The surface this binder covers is a pair of β-strands and the loop joining them, near the start of the chain of a bacterial DapH/DapD/GlmU-related protein. The binder, a 70-residue miniprotein, lays its first strand along the later of these target strands and its sixth along the earlier one. Every structure and binding outcome here is computed, not measured.

Target sequence: KEVFIKRPFWAHVHISVMSSVSIGDNVLMASHIYIADNSHGFYGGGAQSSPDIPPIKRDYKIAPISIGNNVWIGEGVVIMPGVIIGDGSVIGANSTVTKSIPPNSIAVGQPAKVIKLFDRESQQWIMN

Starting binder: GFTPIIELPEIPRKTAEEIMRNLPDLNVSYDDQGILTIIFTDETKPFRYESDNVILIREEDGSIKFRLKN

Predicted complex (target, then binder):
Amino acid sequence: KEVFIKRPFWAHVHISVMSSVSIGDNVLMASHIYIADNSHGFYGGGAQSSPDIPPIKRDYKIAPISIGNNVWIGEGVVIMPGVIIGDGSVIGANSTVTKSIPPNSIAVGQPAKVIKLFDRESQQWIMN
Amino acid sequence: GFTPIIELPEIPRKTAEEIMRNLPDLNVSYDDQGILTIIFTDETKPFRYESDNVILIREEDGSIKFRLKN
């Protein structure tokens, strides 16, 4: 179990860690952000949690989270277990990030989808 | 405001009590569900604590490192 956070200068960020959460340098976070590498139960894939079991008794889903450098995370964002956010990416306000986001990308929505990629040749954010 | 609030489920009681005893100025609580909650603010002073059970560090630049050993 470990946490690495470089130079946090954000407000009202809640981070719940059962395995590992790491946050790189020059990360900007707005308020009301929830980051958890754990959740109660399995609801897809192989063995799944029964609805007859109280949620607090269900097995934990645990997968490490990593947020790279120069990332901007908007207000009200939720980051789910196992997500890797690549360097330079932007997560729009009120997004739910359920899958990893490549570097230099803008993702928005519930669930978050990549809508722009940064093009190095033109130096422009280009529609995806 | 507070930044960040770190919640650590399933922390051994012995380790939580060690942290609270050795870092009395740290805003930390431990509940009967085994969740250790640490609240950092811009007023939290730098420190370095390391034992056989845990590493907890707050750097001068605000960086945080935590590691449960085992």
């Amino acid at each position: 179990k470990e946490v690495f956070i470089k130079r946090p200068f954000w407000a009202h960020v809640h981070i719940s860690v059962m395995s590992s959460v790491s946050i790189g340098d020059n990360v900007l976070m707005a308020s009301h952000i929830y980051i958890a590498d754990n959740s109660h139960g399995f609801y897809g894939g192989g063995a799944q949690s029964s609805p007859d079991i109280p949620p607090i008794k269900r097995d934990y889903k645990i997968a490490p989270i990593s947020i790279g450098n120069n990332v901007w995370i908007g207000e009200g964002v939720v980051i789910m277990p196992g997500v890797i956010i690549g360097d330079g990416s932007v997560i729009g306000a009120n997004s739910t990030v359920t899958k990893s986001i490549p570097p230099n990308s803008i993702a928005v929505g519930q669930p978050a989808k990549v809508i722009k990629l940064f093009d190095r040749e033109s130096q422009q954010w280009i529609m995806n | 405001g507070f930044t960040p609030i770190i919640e650590l489920p399933e922390i051994p009681r012995k380790t939580a009590e060690e942290i609270m005893r050795n870092l009395p100025d740290l805003n930390v609580s431990y509940d009967d569900q085994g969740i250790l909650t640490i609240i950092f603010t811009d007023e939290t002073k730098p420190f370095r604590y390391e034992s056989d059970n845990v590493i907890l560090i707050r750097e001068e630049d605000g960086s945080i490192k935590f590691r449960l050993k085992n």

All substitutions are in the binder. Each variant is built on and compared with the current lead, which at first is the starting design.

How do valine in place of Ile64 and glutamate in place of Lys65 affect the bound state?

Result: It is predicted to be destabilised, so the starting design stays. These sixth-strand positions keep their backbone hydrogen bonding to target Ile5 and packing against target Phe4, respectively. Elsewhere, binder Ile6 gains contact with target Ile15, but binder Pro4 leaves target Pro8 and binder Arg67 loses its salt bridge to target Glu2. Those losses may matter, though neither substitution can be singled out.

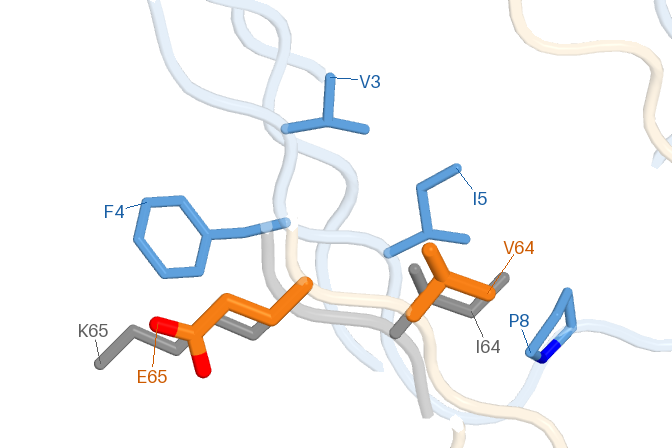
Valine in place of Ile64 and glutamate in place of Lys65, with old side chains gray, new ones orange, and target Val3, Phe4, Ile5 and Pro8 blue. Dashes in these pictures mark polar contacts in a single prediction; the text goes by what most predictions agree on, which may be fewer bonds.

Would leucine in place of Pro4 be worth keeping?

Result: Yes, predicted binding improves, and this becomes the current lead. Proline, in the first strand, rests against target Pro8 and Trp10, whereas leucine reaches target Val13 and Ile15. Neighbouring binder Thr3 gains backbone hydrogen bonds to target Ala11 and Val13, plus contact with His12. Leucine probably both covers a hydrophobic patch and allows more regular strand pairing than proline's ring does.

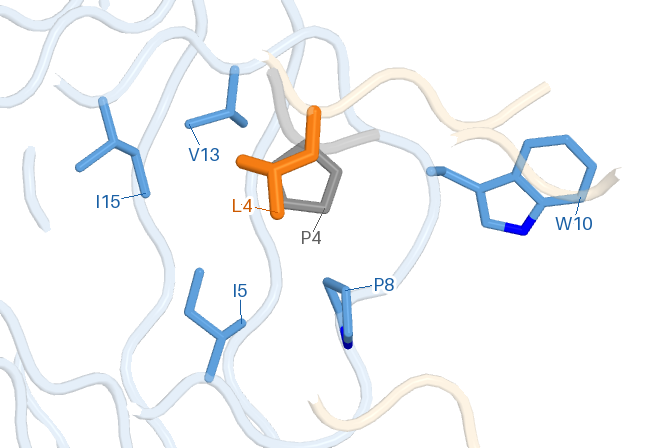
Leucine in place of Pro4, near target Pro8, Trp10, Val13 and Ile15.

How would binding shift with arginine in place of Leu4?

Result: It is predicted to weaken greatly, so leucine stays. Arginine only grazes target Trp10 and Val13, giving up leucine's packing against Val13 and Ile15. Binder Ile6 also trades target Val3 for Ile15. A charged group seems poorly suited to this greasy patch.

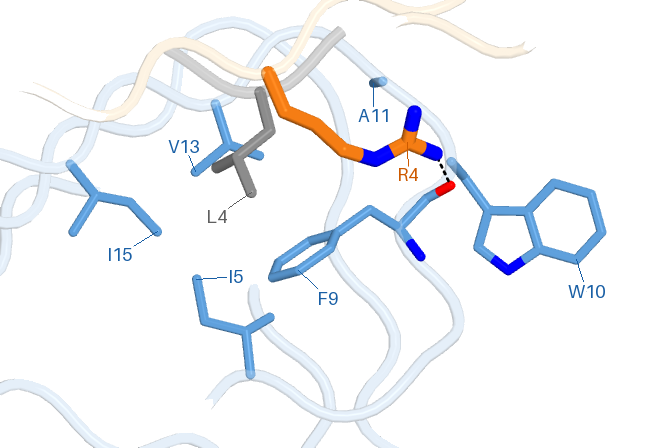
Arginine in place of Leu4, near target Trp10, Val13 and Ile15.

Suppose the design had glutamate in place of Ile11 and tyrosine in place of Phe66. Would it be a poorer binder?

Result: Yes, a far poorer one by prediction, and both are dropped. In the current lead, loop residue Ile11 touches target Lys1, while sixth-strand Phe66 lies against target Lys1 and Val3. The variant cannot be placed reliably on the target, so its contacts are unknown. Adding polarity at either hydrophobic position could be responsible.

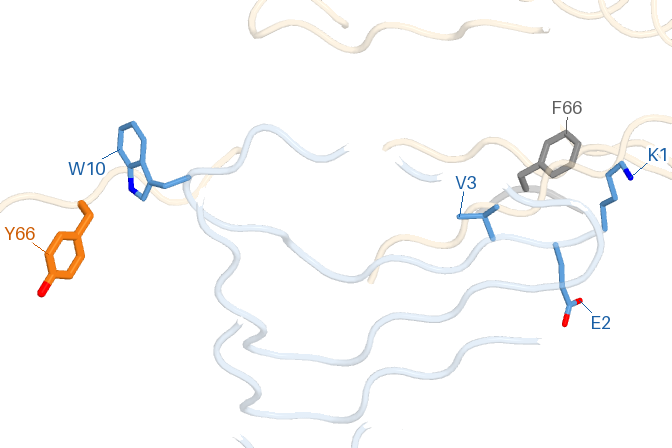
Tyrosine in place of Phe66, overlaid on the current lead's pose beside target Lys1, Glu2, Val3 and Trp10.

True or false: glycine in place of Asp25 would boost affinity.

Result: False; predicted affinity stays about level, and the current lead stands. Neither residue makes a lasting contact with the target from this loop, which probably explains the indifference.

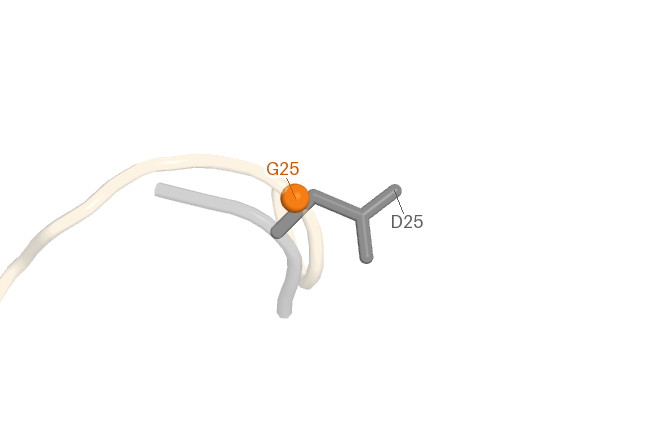
Glycine in place of Asp25, with no target residue near enough to draw.

What does asparagine in place of Glu7 do to the bound state?

Result: Its modelled stability is essentially unaltered, so glutamate stays. Both first-strand residues hydrogen-bond to target His14, lie against His14 and Ser16, and pair with the backbone of Ile15 and Val17. The negative charge appears dispensable.

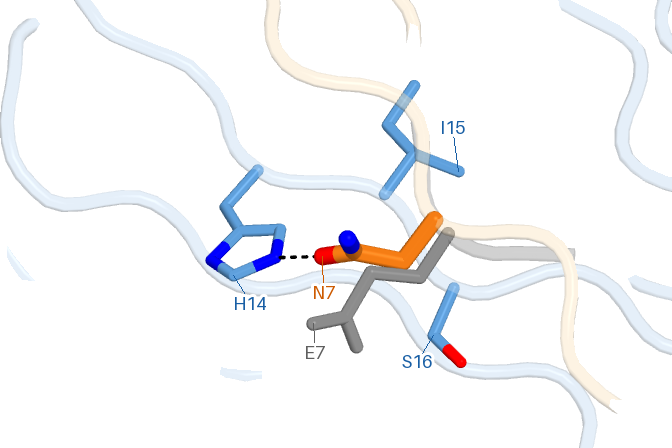
Asparagine in place of Glu7, beside target His14, Ile15 and Ser16.

Are glutamine in place of Thr3 and alanine in place of Glu10 worth adopting?

Result: Not especially; predicted binding barely changes, and neither is kept. In the first strand, glutamine preserves threonine's backbone bonds to target Ala11 and Val13 and its contact with His12. In the following loop, glutamate leans on target Met18, while alanine only brushes Met18 and Lys1. Backbone pairing, which many side chains can support, may matter more than that loop contact.

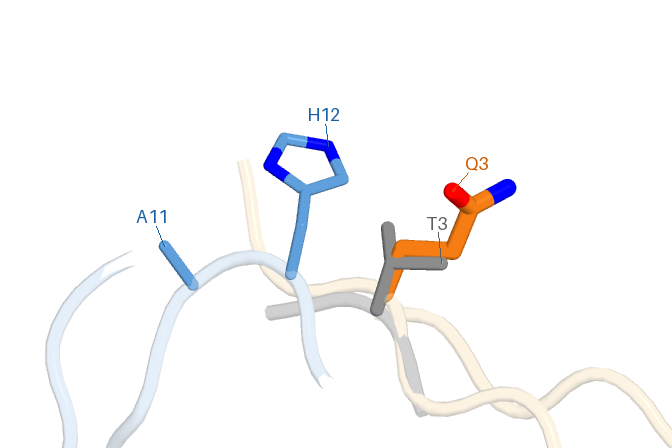
Glutamine in place of Thr3, beside target Ala11 and His12.

How would binding respond to lysine in place of Ile5 and lysine in place of Arg67?

Result: It is not expected to shift much, and the current lead holds. Binder position 5, in the first strand, still pairs with target Val13 and Ile15 and touches His14. Position 67, in the sixth, still touches target Glu2 but loses the salt bridge. Lysine's long hydrocarbon stem may supply enough packing at both sites.

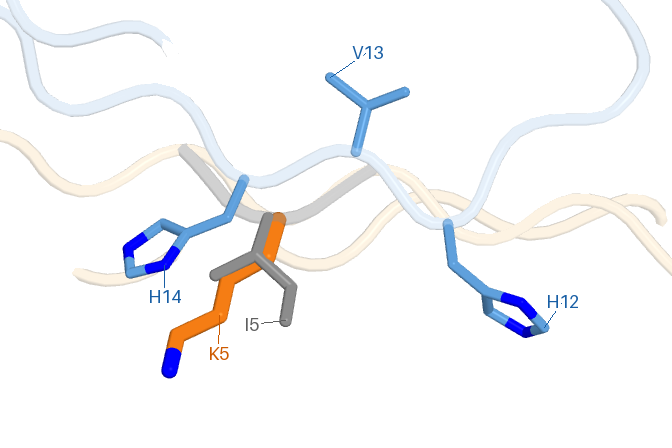
Lysine in place of binder Ile5, beside target His12, Val13 and His14.

With phenylalanine in place of Leu4 and glutamine in place of Glu7, would this be a poorer binder?

Result: Yes, it is predicted to be poorer, and the pair is set aside. Phenylalanine keeps leucine's contacts with target Val13 and Ile15 and adds target Ile5, Pro8 and Met29, while binder Ile64 also settles against target Ile5. Glutamine reproduces glutamate's contacts. Nothing here explains the decline directly. The ring may be too bulky, but it is not tested alone.

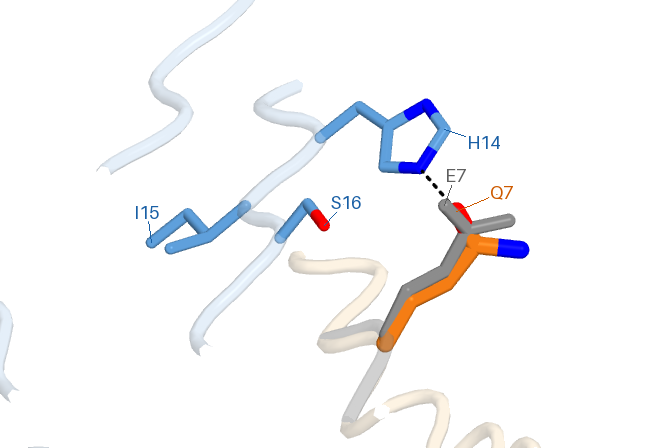
Glutamine in place of Glu7, beside target His14, Ile15 and Ser16.

True or false: methionine in place of Ile11 would raise affinity.

Result: True, predicted affinity goes up, making this the current lead. Both loop residues touch target Lys1, so the contacts do not explain the gain. Flexible, unbranched methionine may simply fit better along the lysine's stem.

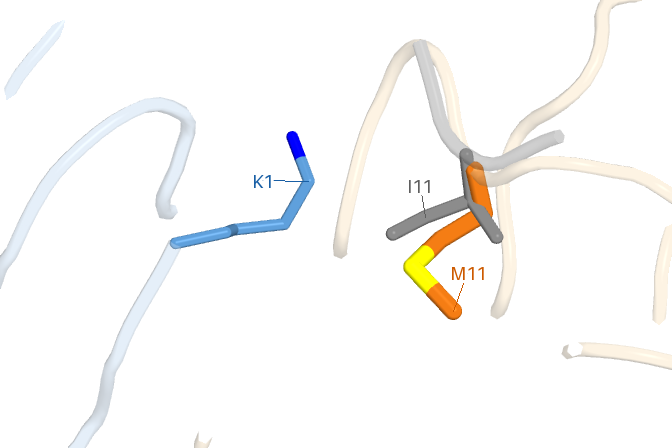
Methionine in place of Ile11, beside target Lys1.

How does the bound state fare with glutamate in place of Phe2 and glutamate in place of Leu68?

Result: It is predicted to be stabilised, and both join the current lead. In the binder's opening loop, Phe2 touches target Pro8 and Trp10, while glutamate retains only Trp10. In the sixth strand, Glu68 keeps leucine's packing and backbone pairing with target Lys1, adding a salt bridge and a hydrogen bond to that residue's backbone. Binder Glu10 also gains a hydrogen bond to target Lys1, although binder Arg67 loses its salt bridge. Charge pairing around Lys1 is a plausible cause, but the two substitutions cannot be separated.

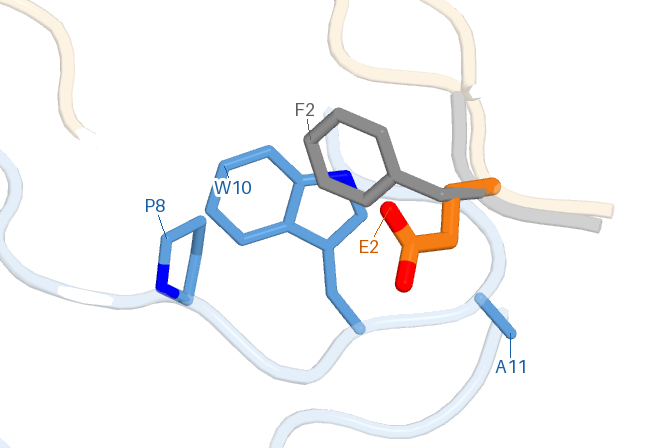
Glutamate in place of Phe2, near target Pro8, Trp10 and Ala11.

Would glycine in place of Ile6 and arginine in place of Phe66 be worth keeping?

Result: No, predicted binding declines sharply. Binder Ile6 and Phe66 converge on target Val3 from the first and sixth strands, and without them no trustworthy bound arrangement emerges. Removing one hydrophobic side chain and charging the other probably dismantles this cluster, and might disturb the binder's own fold.

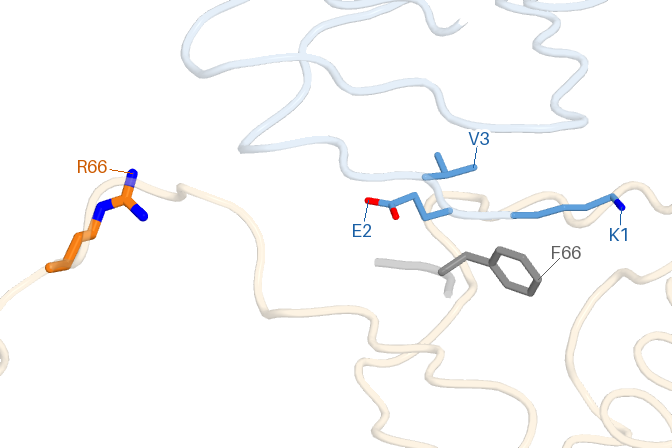
Arginine in place of Phe66, overlaid on the current lead's pose beside target Lys1, Glu2 and Val3.

How would binding shift if the binder took on isoleucine in place of Lys65?

Result: It is predicted to stay much the same, so lysine remains. Either side chain rests against target Phe4, suggesting that a hydrocarbon surface is enough. The salt bridge from binder Arg67 to target Glu2 returns without evident benefit.

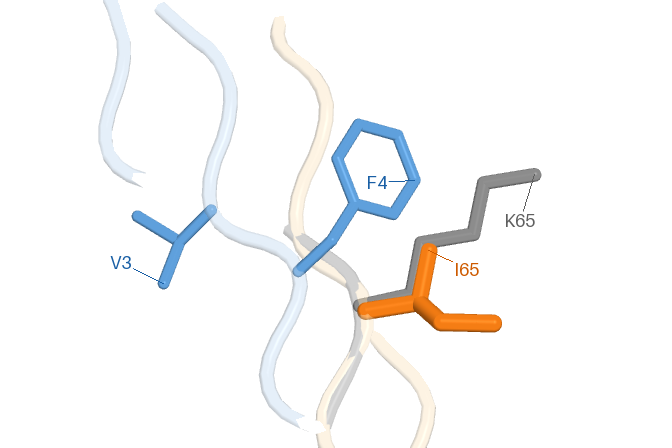
Isoleucine in place of Lys65, beside target Val3 and Phe4.

Suppose the current lead now carried arginine in place of Leu4. Would it be a poorer binder?

Result: Yes, a much poorer one in the prediction, and leucine is retained. Leucine sits against target Trp10, Val13 and Ile15, whereas arginine lies against target Phe9 and hydrogen-bonds to its backbone. Binder Ile64 gains packing with target Ile5, and binder Arg67 regains its salt bridge, but these apparently cannot repay the lost hydrophobic contact.

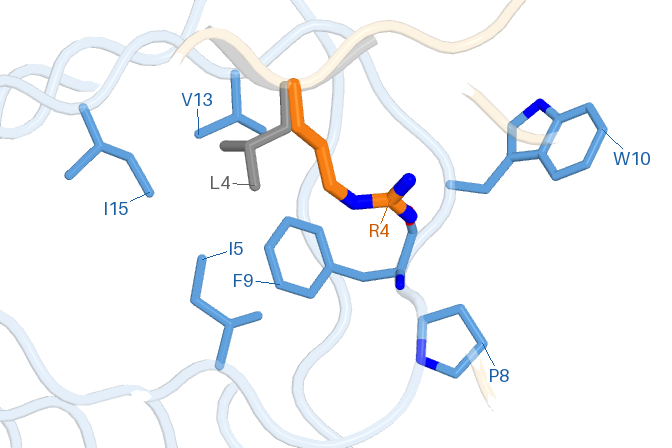
Arginine in place of Leu4, near target Phe9, Trp10, Val13 and Ile15.

True or false: leucine in place of Phe66 and lysine in place of Arg67 would boost affinity.

Result: False; computed affinity stays roughly level, and neither is carried forward. Leucine keeps the backbone pairing with target Val3 but loses the ring's packing against Lys1 and Val3. Lysine still touches target Glu2 and adds a salt bridge. Position 66 may need hydrophobicity more than a ring, or the two effects may cancel.

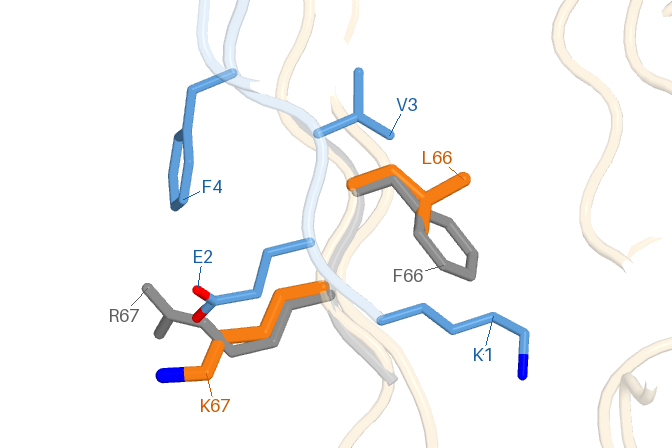
Leucine in place of Phe66 and lysine in place of Arg67, beside target Lys1, Glu2, Val3 and Phe4.

What is the impact of asparagine in place of Leu4 on the bound state?

Result: The modelled complex is destabilised, so leucine stays. Asparagine touches target Trp10 and hydrogen-bonds to the backbone of Val13, but loses the packing against Val13 and Ile15. Binder Thr3 lets go of target His12 and Val13, and the Glu68 salt bridge disappears as that of binder Arg67 returns. A small polar residue seems an inadequate cover for this patch.

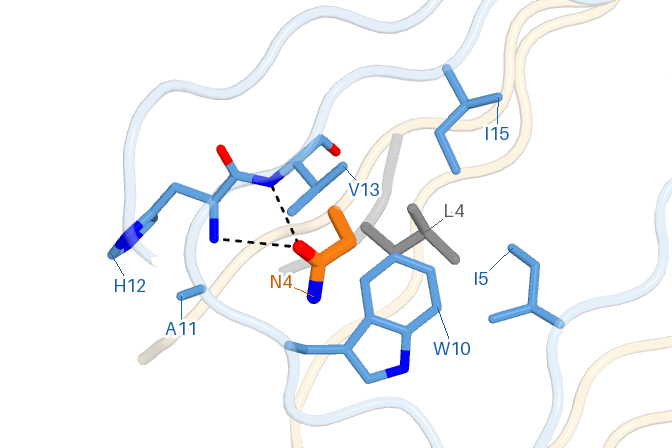
Asparagine in place of Leu4, near target Trp10, His12, Val13 and Ile15.

Are aspartate in place of Pro9 and isoleucine in place of Ser63 worth adopting?

Result: No, predicted binding falls steeply. Ending the first strand, aspartate keeps proline's contacts with target Lys1 and Met18 and adds backbone pairing with Val17. In the sixth, isoleucine trades serine's hydrogen bond to the backbone of target Arg7 for contact with Lys6. Binder Glu7, Phe66 and Arg67 lose their packing against target Ser16, Val3 and Glu2, respectively. Losing proline's rigidity, serine's hydroxyl or both may loosen the two strands.

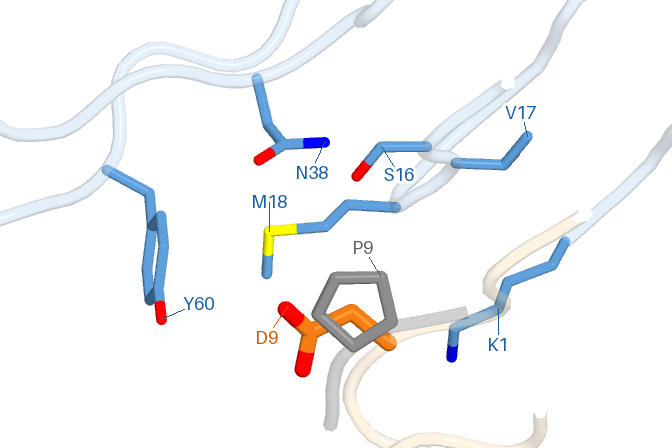
Aspartate in place of Pro9, near target Lys1, Ser16, Val17 and Met18.

How would binding change with asparagine in place of Leu8 and glutamine in place of Phe66?

Result: It is predicted to weaken severely, and the current lead stands. First-strand Leu8 normally meets target Lys1 and Val17, while binder Phe66 meets target Lys1 and Val3. The variant has no dependable position on the target. Polar amides probably cannot replace this hydrophobic packing, though each one's share of the loss is unknown.

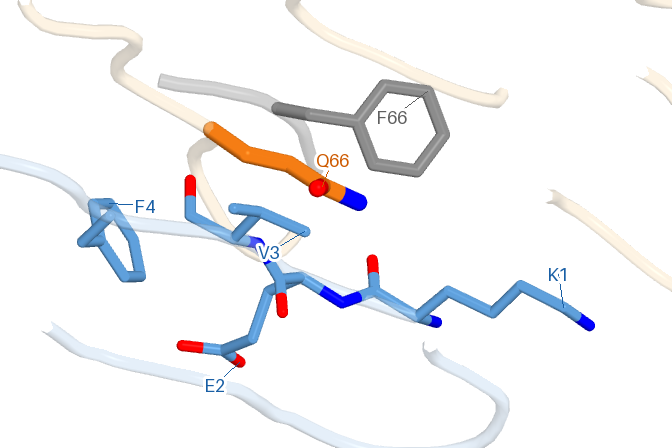
Glutamine in place of Phe66, overlaid on the current lead's pose beside target Lys1, Glu2, Val3 and Phe4.

The best design overall carries glutamate in place of Phe2, leucine in place of Pro4, methionine in place of Ile11 and glutamate in place of Leu68. It is predicted to bind far better than the starting design, and its interface is modelled with confidence.

Final binder: GETLIIELPEMPRKTAEEIMRNLPDLNVSYDDQGILTIIFTDETKPFRYESDNVILIREEDGSIKFREKN

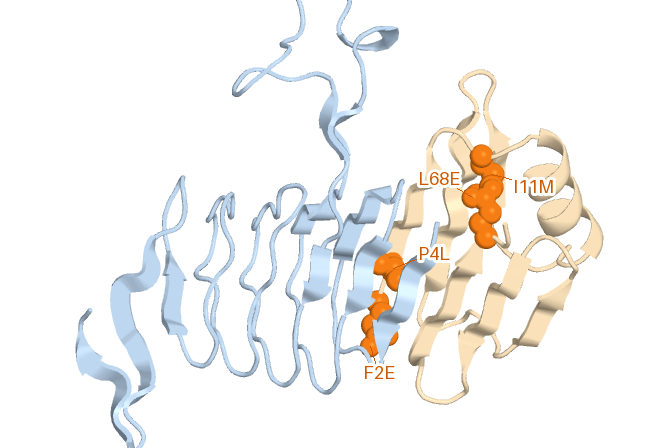
The whole final complex, with the target pale blue, the binder pale orange and the side chains that differ from the start as orange spheres.

For this target, the predictions favor backbone pairing along both strand edges, through binder positions 3, 5 and 7 on one side and 64, 66 and 68 on the other. The clearest side-chain preference is leucine at position 4, against target Trp10, Val13 and Ile15. Proline and asparagine do worse there, arginine does far worse, and a variant containing phenylalanine also falls behind.

Evidence from paired substitutions favors hydrophobic residues at binder positions 6, 8 and 66, around target Val3, Val17 and the stem of Lys1. It also supports glutamate at 68 to meet that lysine's charge, adopted together with glutamate at 2. Methionine is preferred at 11, although it shows no direct target contact in the final model. Positions 3, 5, 7, 10, 25, 65 and 67 tolerate the replacements seen in the neutral variants. The main things to avoid are putting charge or polarity into the hydrophobic positions, replacing binder Pro9 and Ser63 together, and giving up close nonpolar packing for an extra hydrogen bond.